The site considered here, on a class I SAM-dependent methyltransferase from a Chloroflexota bacterium, posed a mixed chemical problem: charged arginines and nonpolar side chains lay close together across helices, strands and loops. A 113-residue nanobody was mutated against it in rounds, each starting from the best design so far, the parent sequence. None of these binders was made or assayed; all structures and binding effects were predicted.

Target sequence: MAVRARAYSRAIIDIGAGDGRYPLHVARTCPDTFAIALEPSLDAVRDAARSLTRRPLSNVALLISSVEAATLDGMADEATIHFPWGTLLAAVLGERADVLSAVARQLKPSAPLRILVSAVDRDGRTPLSVASLEELRGPYADAGLDIREIRAASRADVEGARSSWGKRLDAGRTRPGFVIRCVRRGDEAASVLASGGPDERSRTSHR

Starting nanobody: QVQLQESGGGLVQAGGSLRLSCAASGNPFDRILMGWYRQAPGKEREFVAAIFSDGETDYADSVKGRFTISRDNAKNTVYLQMNSLKPEDTAVYYCASAFANYWGQGTQVTVSS

Numbering runs sequentially along each chain, not by an antibody scheme, and residues belong to the nanobody unless marked as the target's.

The first round introduced N27D+A98I. N27, in CDR1, had no steady contact, and A98, in CDR3, only grazed target T53. The pair was worth a look, because it improved predicted binding, and it became the parent sequence. D27 found no partner, but I98 rested against target L52 and T53. The larger nonpolar side chain probably filled space that alanine could not, although neither mutation was tried alone.

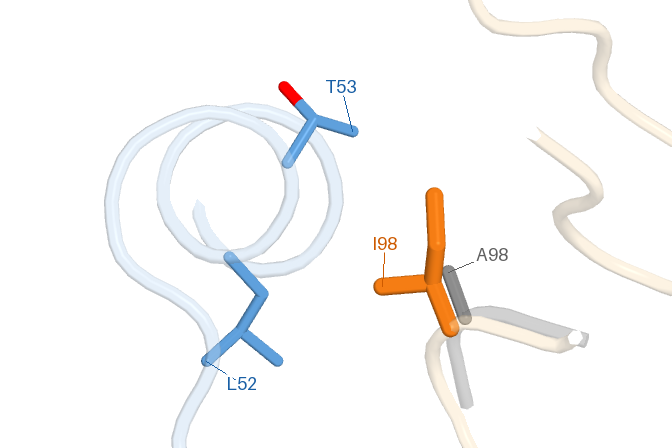
A98I beside target L52 and T53, with the old side chain gray, the new one orange and target residues blue. Dashes in these pictures mark polar contacts in a single prediction; the discussion ignores those that don't recur across predictions.

Next came Y59F+Y102L. Y59, in CDR2, brushed target R54, while Y102, in CDR3, had no lasting contact. In the presence of these mutations, modelled binding appeared essentially unaffected, and the parent sequence stayed. F59 hydrogen-bonded to target R54 through its backbone, which needs no hydroxyl. N101 met target R4 while I98 left target T53, possibly an even trade.

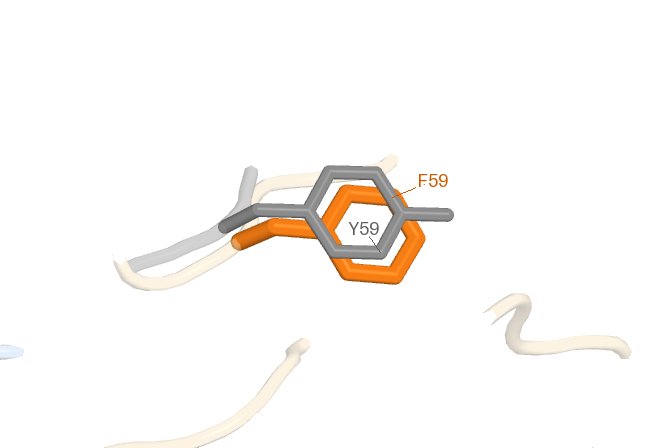
Y59F, with no target residue near enough to draw.

E56R reversed the charge of a CDR2 glutamate that lay against target R46 and formed salt bridges with target R46 and R50. Predicted affinity after this mutation was greatly reduced, and it was discarded. The nanobody could not be placed reliably, plausibly because a positive side chain now faced two arginines.

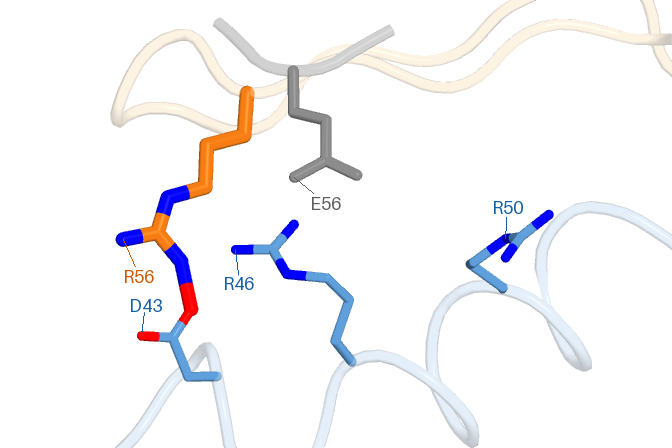
E56R with target D43, R46 and R50.

F52M+D58V altered two CDR2 residues: F52 sat against target L42, R46 and A49, and D58 formed a salt bridge with target R54. This mutant had sharply diminished computed binding and was dropped. No dependable complex emerged. Losing the broad ring, the charge pair or both could have been responsible.

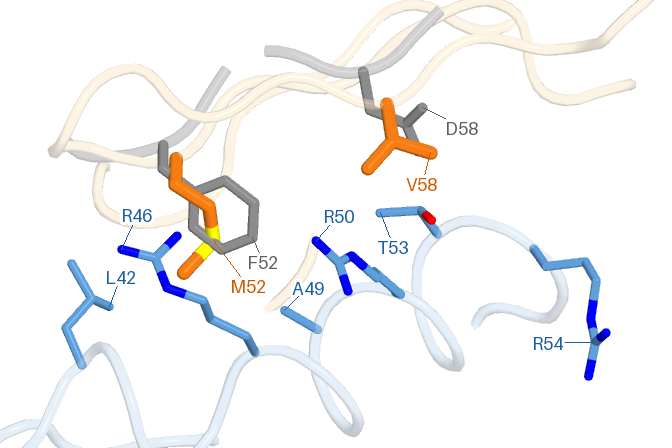
F52M+D58V among target L42, R46, A49, R50, T53 and R54.

D54I replaced a CDR2 aspartate that was salt-bridged to target R46. It deserved attention because it impaired predicted binding, and it was not kept. I54 made no stable contact. F29, I32 and F99 gained nonpolar contacts, but F52 lost target R46 and A49, and L33 lost target T53. The salt bridge may have helped seat CDR2 on the helix.

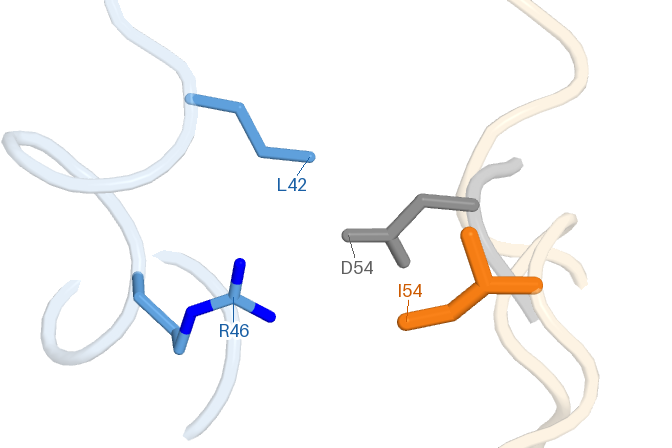
D54I near target L42 and R46.

F99R changed a CDR3 residue that nestled against target A49, L52 and L62 while its backbone hydrogen-bonded to target R4. With this mutation present, modelled binding appeared severely diminished, so the parent sequence stood. No credible binding geometry was found. A charge was probably costly to bury in that nonpolar patch.

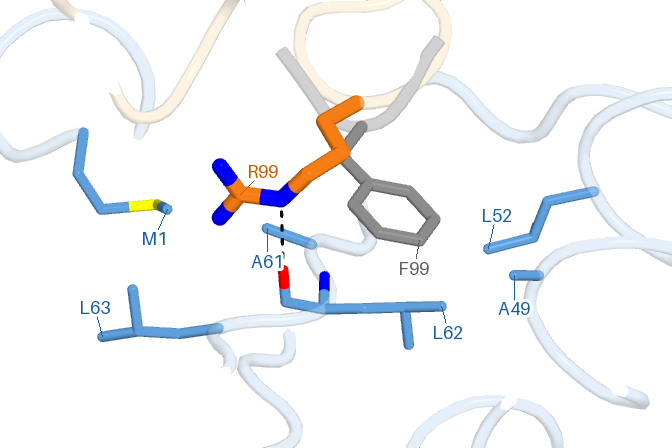
F99R with target M1, A49, L52, A61, L62 and L63.

D30E+I32V+F99Y combined another substitution of that phenylalanine with two in CDR1, where D30 had no steady partner and I32 touched target I64. Expected affinity afterward was much lower, and all three were rejected. The bound arrangement was too uncertain to read. A tyrosine hydroxyl may have suited the nonpolar patch poorly, but its effect could not be separated from the others.

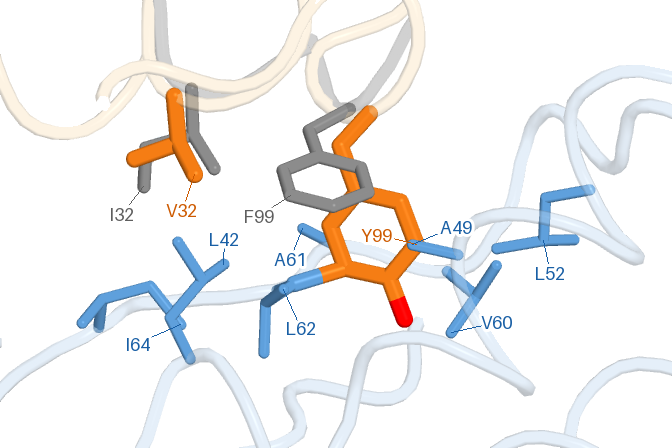
I32V+F99Y with target L42, A49, L52, V60, A61, L62 and I64.

E56D+A100G shortened the glutamate bridging target R46 and R50 and removed the methyl of CDR3 A100, whose backbone hydrogen-bonded to target R4. The mutant showed enhanced predicted binding and became the parent sequence. D56 kept both salt bridges, G100 only skimmed target R4, and D58 gained contact with target R50. A shorter acid has less freedom to lose on binding, and glycine allows more backbone shapes; either might have helped.

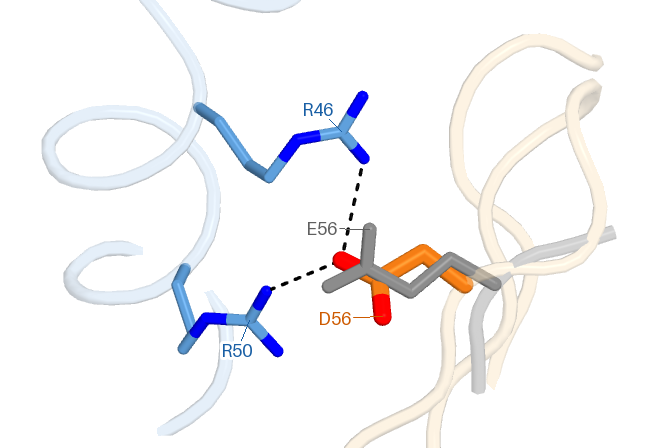
E56D facing target R46 and R50.

In D30S+I98Q, the old D30 had no regular contact and I98 leaned on target T53. The pair was instructive because it scarcely moved computed binding, and it was not adopted. S30 remained unengaged, while Q98 hydrogen-bonded to the backbone of target L62. N101 gained a hydrogen bond to target R4 as F99 lost one, so gains and losses may have cancelled.

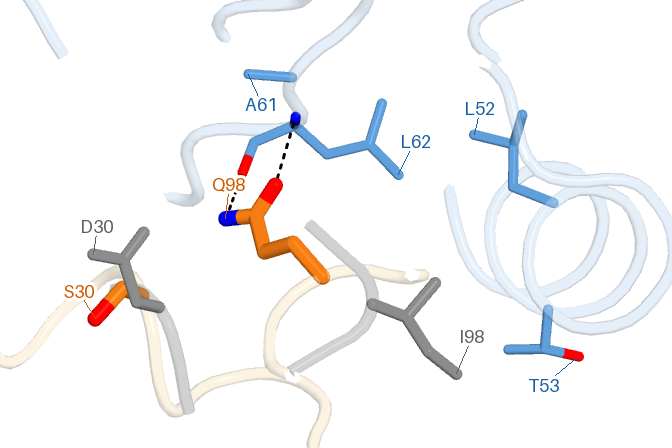
D30S+I98Q with target L52, T53, A61 and L62.

D56K+D58A replaced two acids, D56 paired with target R46 and R50, and D58 with target R54. In their place, lysine and alanine left modelled binding greatly diminished, and the parent sequence was retained. No trustworthy complex was obtained. As with E56R, repulsion at position 56 was a likely cause, though D58A may have contributed.

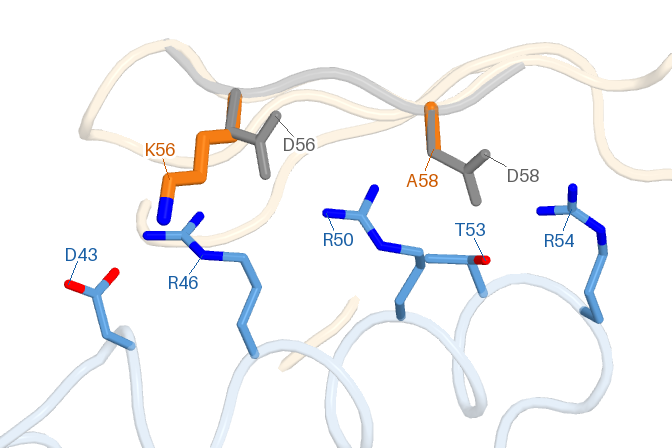
D56K+D58A laid onto the earlier pose, with target D43, R46, R50, T53 and R54.

F99V put a small branched side chain in place of the ring touching target A49, L52 and L62. Predicted affinity after F99V was improved, and the mutation was carried forward. V99 fitted against target L52 and the strand residues V60, A61 and L62. G100 formed a backbone-to-backbone hydrogen bond with target L57, D27 bonded to the backbone of target M1, and D30 settled against target R4, although D58 lost its salt bridge. Valine apparently kept the patch nonpolar while letting CDR3 lie closer to the strand and its neighboring loop.

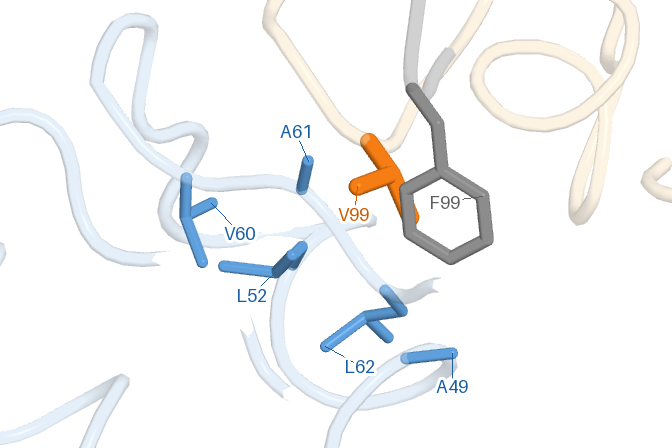
F99V against target A49, L52, V60, A61 and L62.

D30G+G100R changed D30, by now salt-bridged to target R4, and the glycine bonded to target L57. This mutant's computed binding was heavily diminished, and it was set aside. G30 made no steady contact. R100 touched target L63, and its backbone bonded to target R4 instead of L57. Loss of either the salt bridge or a glycine-dependent loop shape could explain the fall.

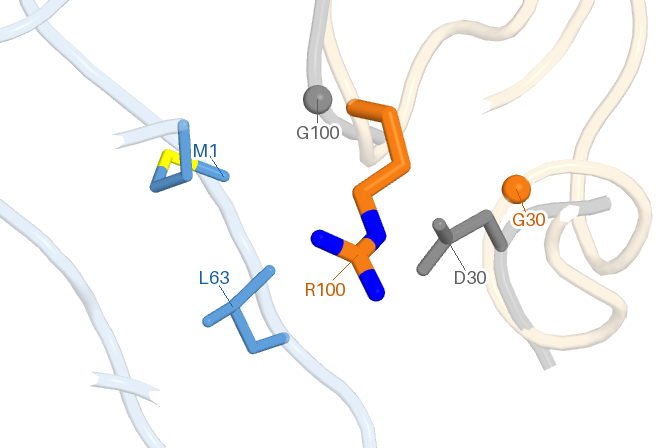
D30G+G100R near target M1 and L63, with the old binder laid onto the new pose.

D27S+D58S+Y102F spanned all three CDRs. D27 had bonded to the backbone of target M1, D58 had grazed target R50, and Y102 had both lain against and hydrogen-bonded to target R4. The trio merited a look, because it improved predicted binding, and it became the parent sequence. Neither serine held a contact, and F102 stayed against target R4 without the hydrogen bond. The contacts did not explain the gain, but suggested that these two acids were dispensable.

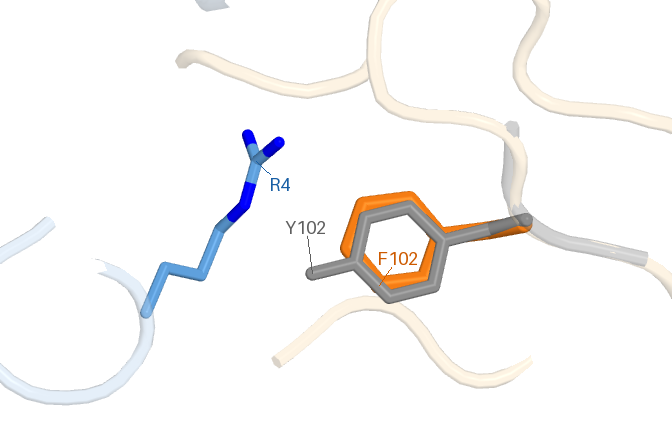
Y102F beside target R4.

F29I+D30Q+F102D replaced the CDR1 ring resting on target M1 and L63, together with the acid and the ring that engaged target R4. In the presence of all three, modelled binding appeared far weaker, and none was kept. The nanobody had no well-defined placement. Disturbing several neighboring contacts probably cost more than a new acid near target R4 could repay.

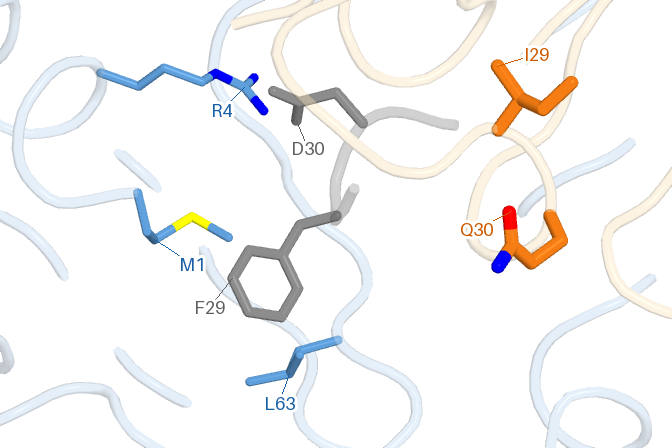
F29I+D30Q laid onto the earlier pose, with target M1, R4 and L63.

F52A+I98W shrank the residue covering target L42, R46, A49 and R50 and enlarged the one against target L52 and T53. Expected affinity after the pair was greatly reduced, and the parent sequence remained. The nanobody adopted a different pose, with A52 just reaching target T53, and W98 touching target L52 and bonding to the backbones of target L57 and L62. Either the missing ring or the added bulk may have unseated it.

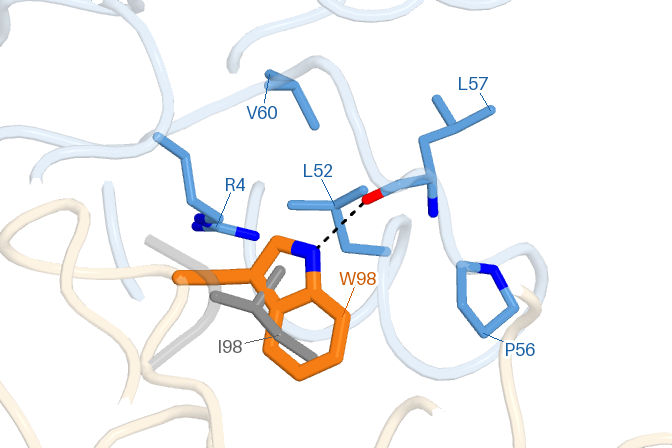
I98W with target R4, L52, P56, L57 and V60, the old binder laid onto the new pose.

V99F+G100A restored two starting residues where valine met target L52, V60, A61 and L62 and glycine bonded to target L57. The mutant had much diminished predicted binding and was discarded. Both backbones bonded to target R4 again, D30 lost its salt bridge, and N101 lost target P56 and S58. This supported the idea that small residues let CDR3 follow the target loop.

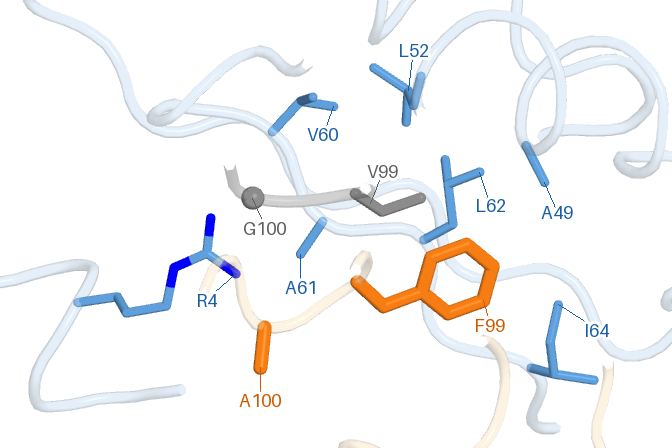
V99F+G100A with target R4, A49, L52, V60, A61, L62 and I64.

S53M+F102S exchanged a CDR2 serine lightly touching target L42 and the ring lying on target R4. The pair was worth noting because it impaired computed binding, and it was not retained. M53 made fuller contact with target L42, but S102 had no partner and D56 no longer pressed against target R46. The added contact seemingly failed to offset those losses.

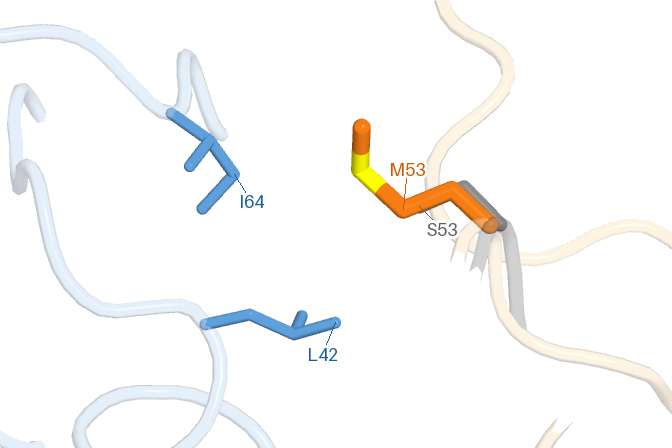
S53M near target L42 and I64.

D56S removed the charge that paired with target R46 and R50. With serine present, modelled binding appeared diminished, so aspartate stayed. S56 hydrogen-bonded to target R46, but both salt bridges were gone, and F29 lost target M1. This single mutation suggested that a neutral hydrogen bond could not replace the negative charge.

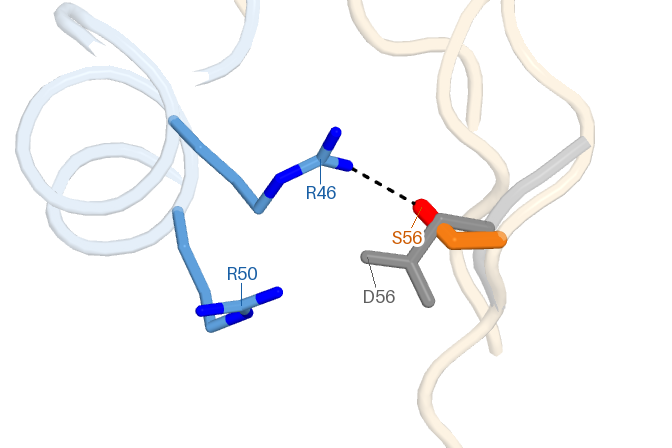
D56S facing target R46 and R50.

The best design overall came from the thirteenth round. It carried N27S+E56D+D58S+A98I+F99V+A100G+Y102F relative to the start and was predicted to bind far better, with a confidently modelled interface.

Final nanobody: QVQLQESGGGLVQAGGSLRLSCAASGSPFDRILMGWYRQAPGKEREFVAAIFSDGDTSYADSVKGRFTISRDNAKNTVYLQMNSLKPEDTAVYYCASIVGNFWGQGTQVTVSS

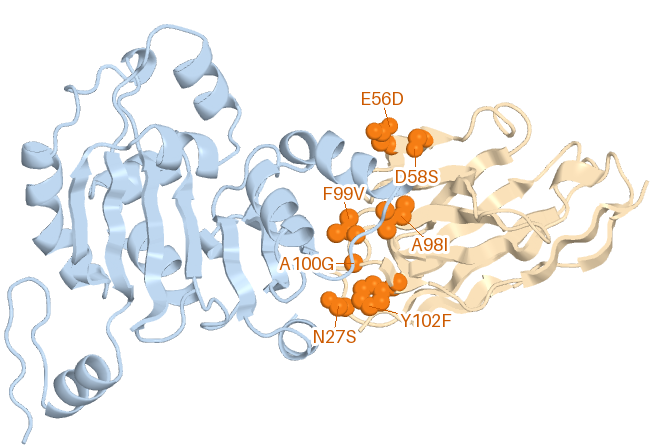
The whole final complex, with the target pale blue, the binder pale orange and side chains that differ from the start as orange spheres.

For this target, the predictions favored acids placed directly opposite arginines: D54 at target R46, D56 at target R46 and R50, and probably D30 at target R4. Acids at 27 and 58 were not needed. In CDR3 they favored compact, nonpolar V99 against target L52 and the strand, accompanied by I98 on target L52 and T53, G100 bonded to target L57, and N101 bonded to target S58.

The favored design also placed rings on flanking surfaces, with F52 across the target helix, F29 on target M1 and L63, and F102 on target R4, though these were only ever mutated alongside other positions. L33 touched target A49, and framework Y37 and F47 engaged target T53; none of these three was varied. The predictions disfavored neutralizing 54 or 56, a positive charge at 56 or 99, and combinations that removed those rings or returned bulk to 99 and 100.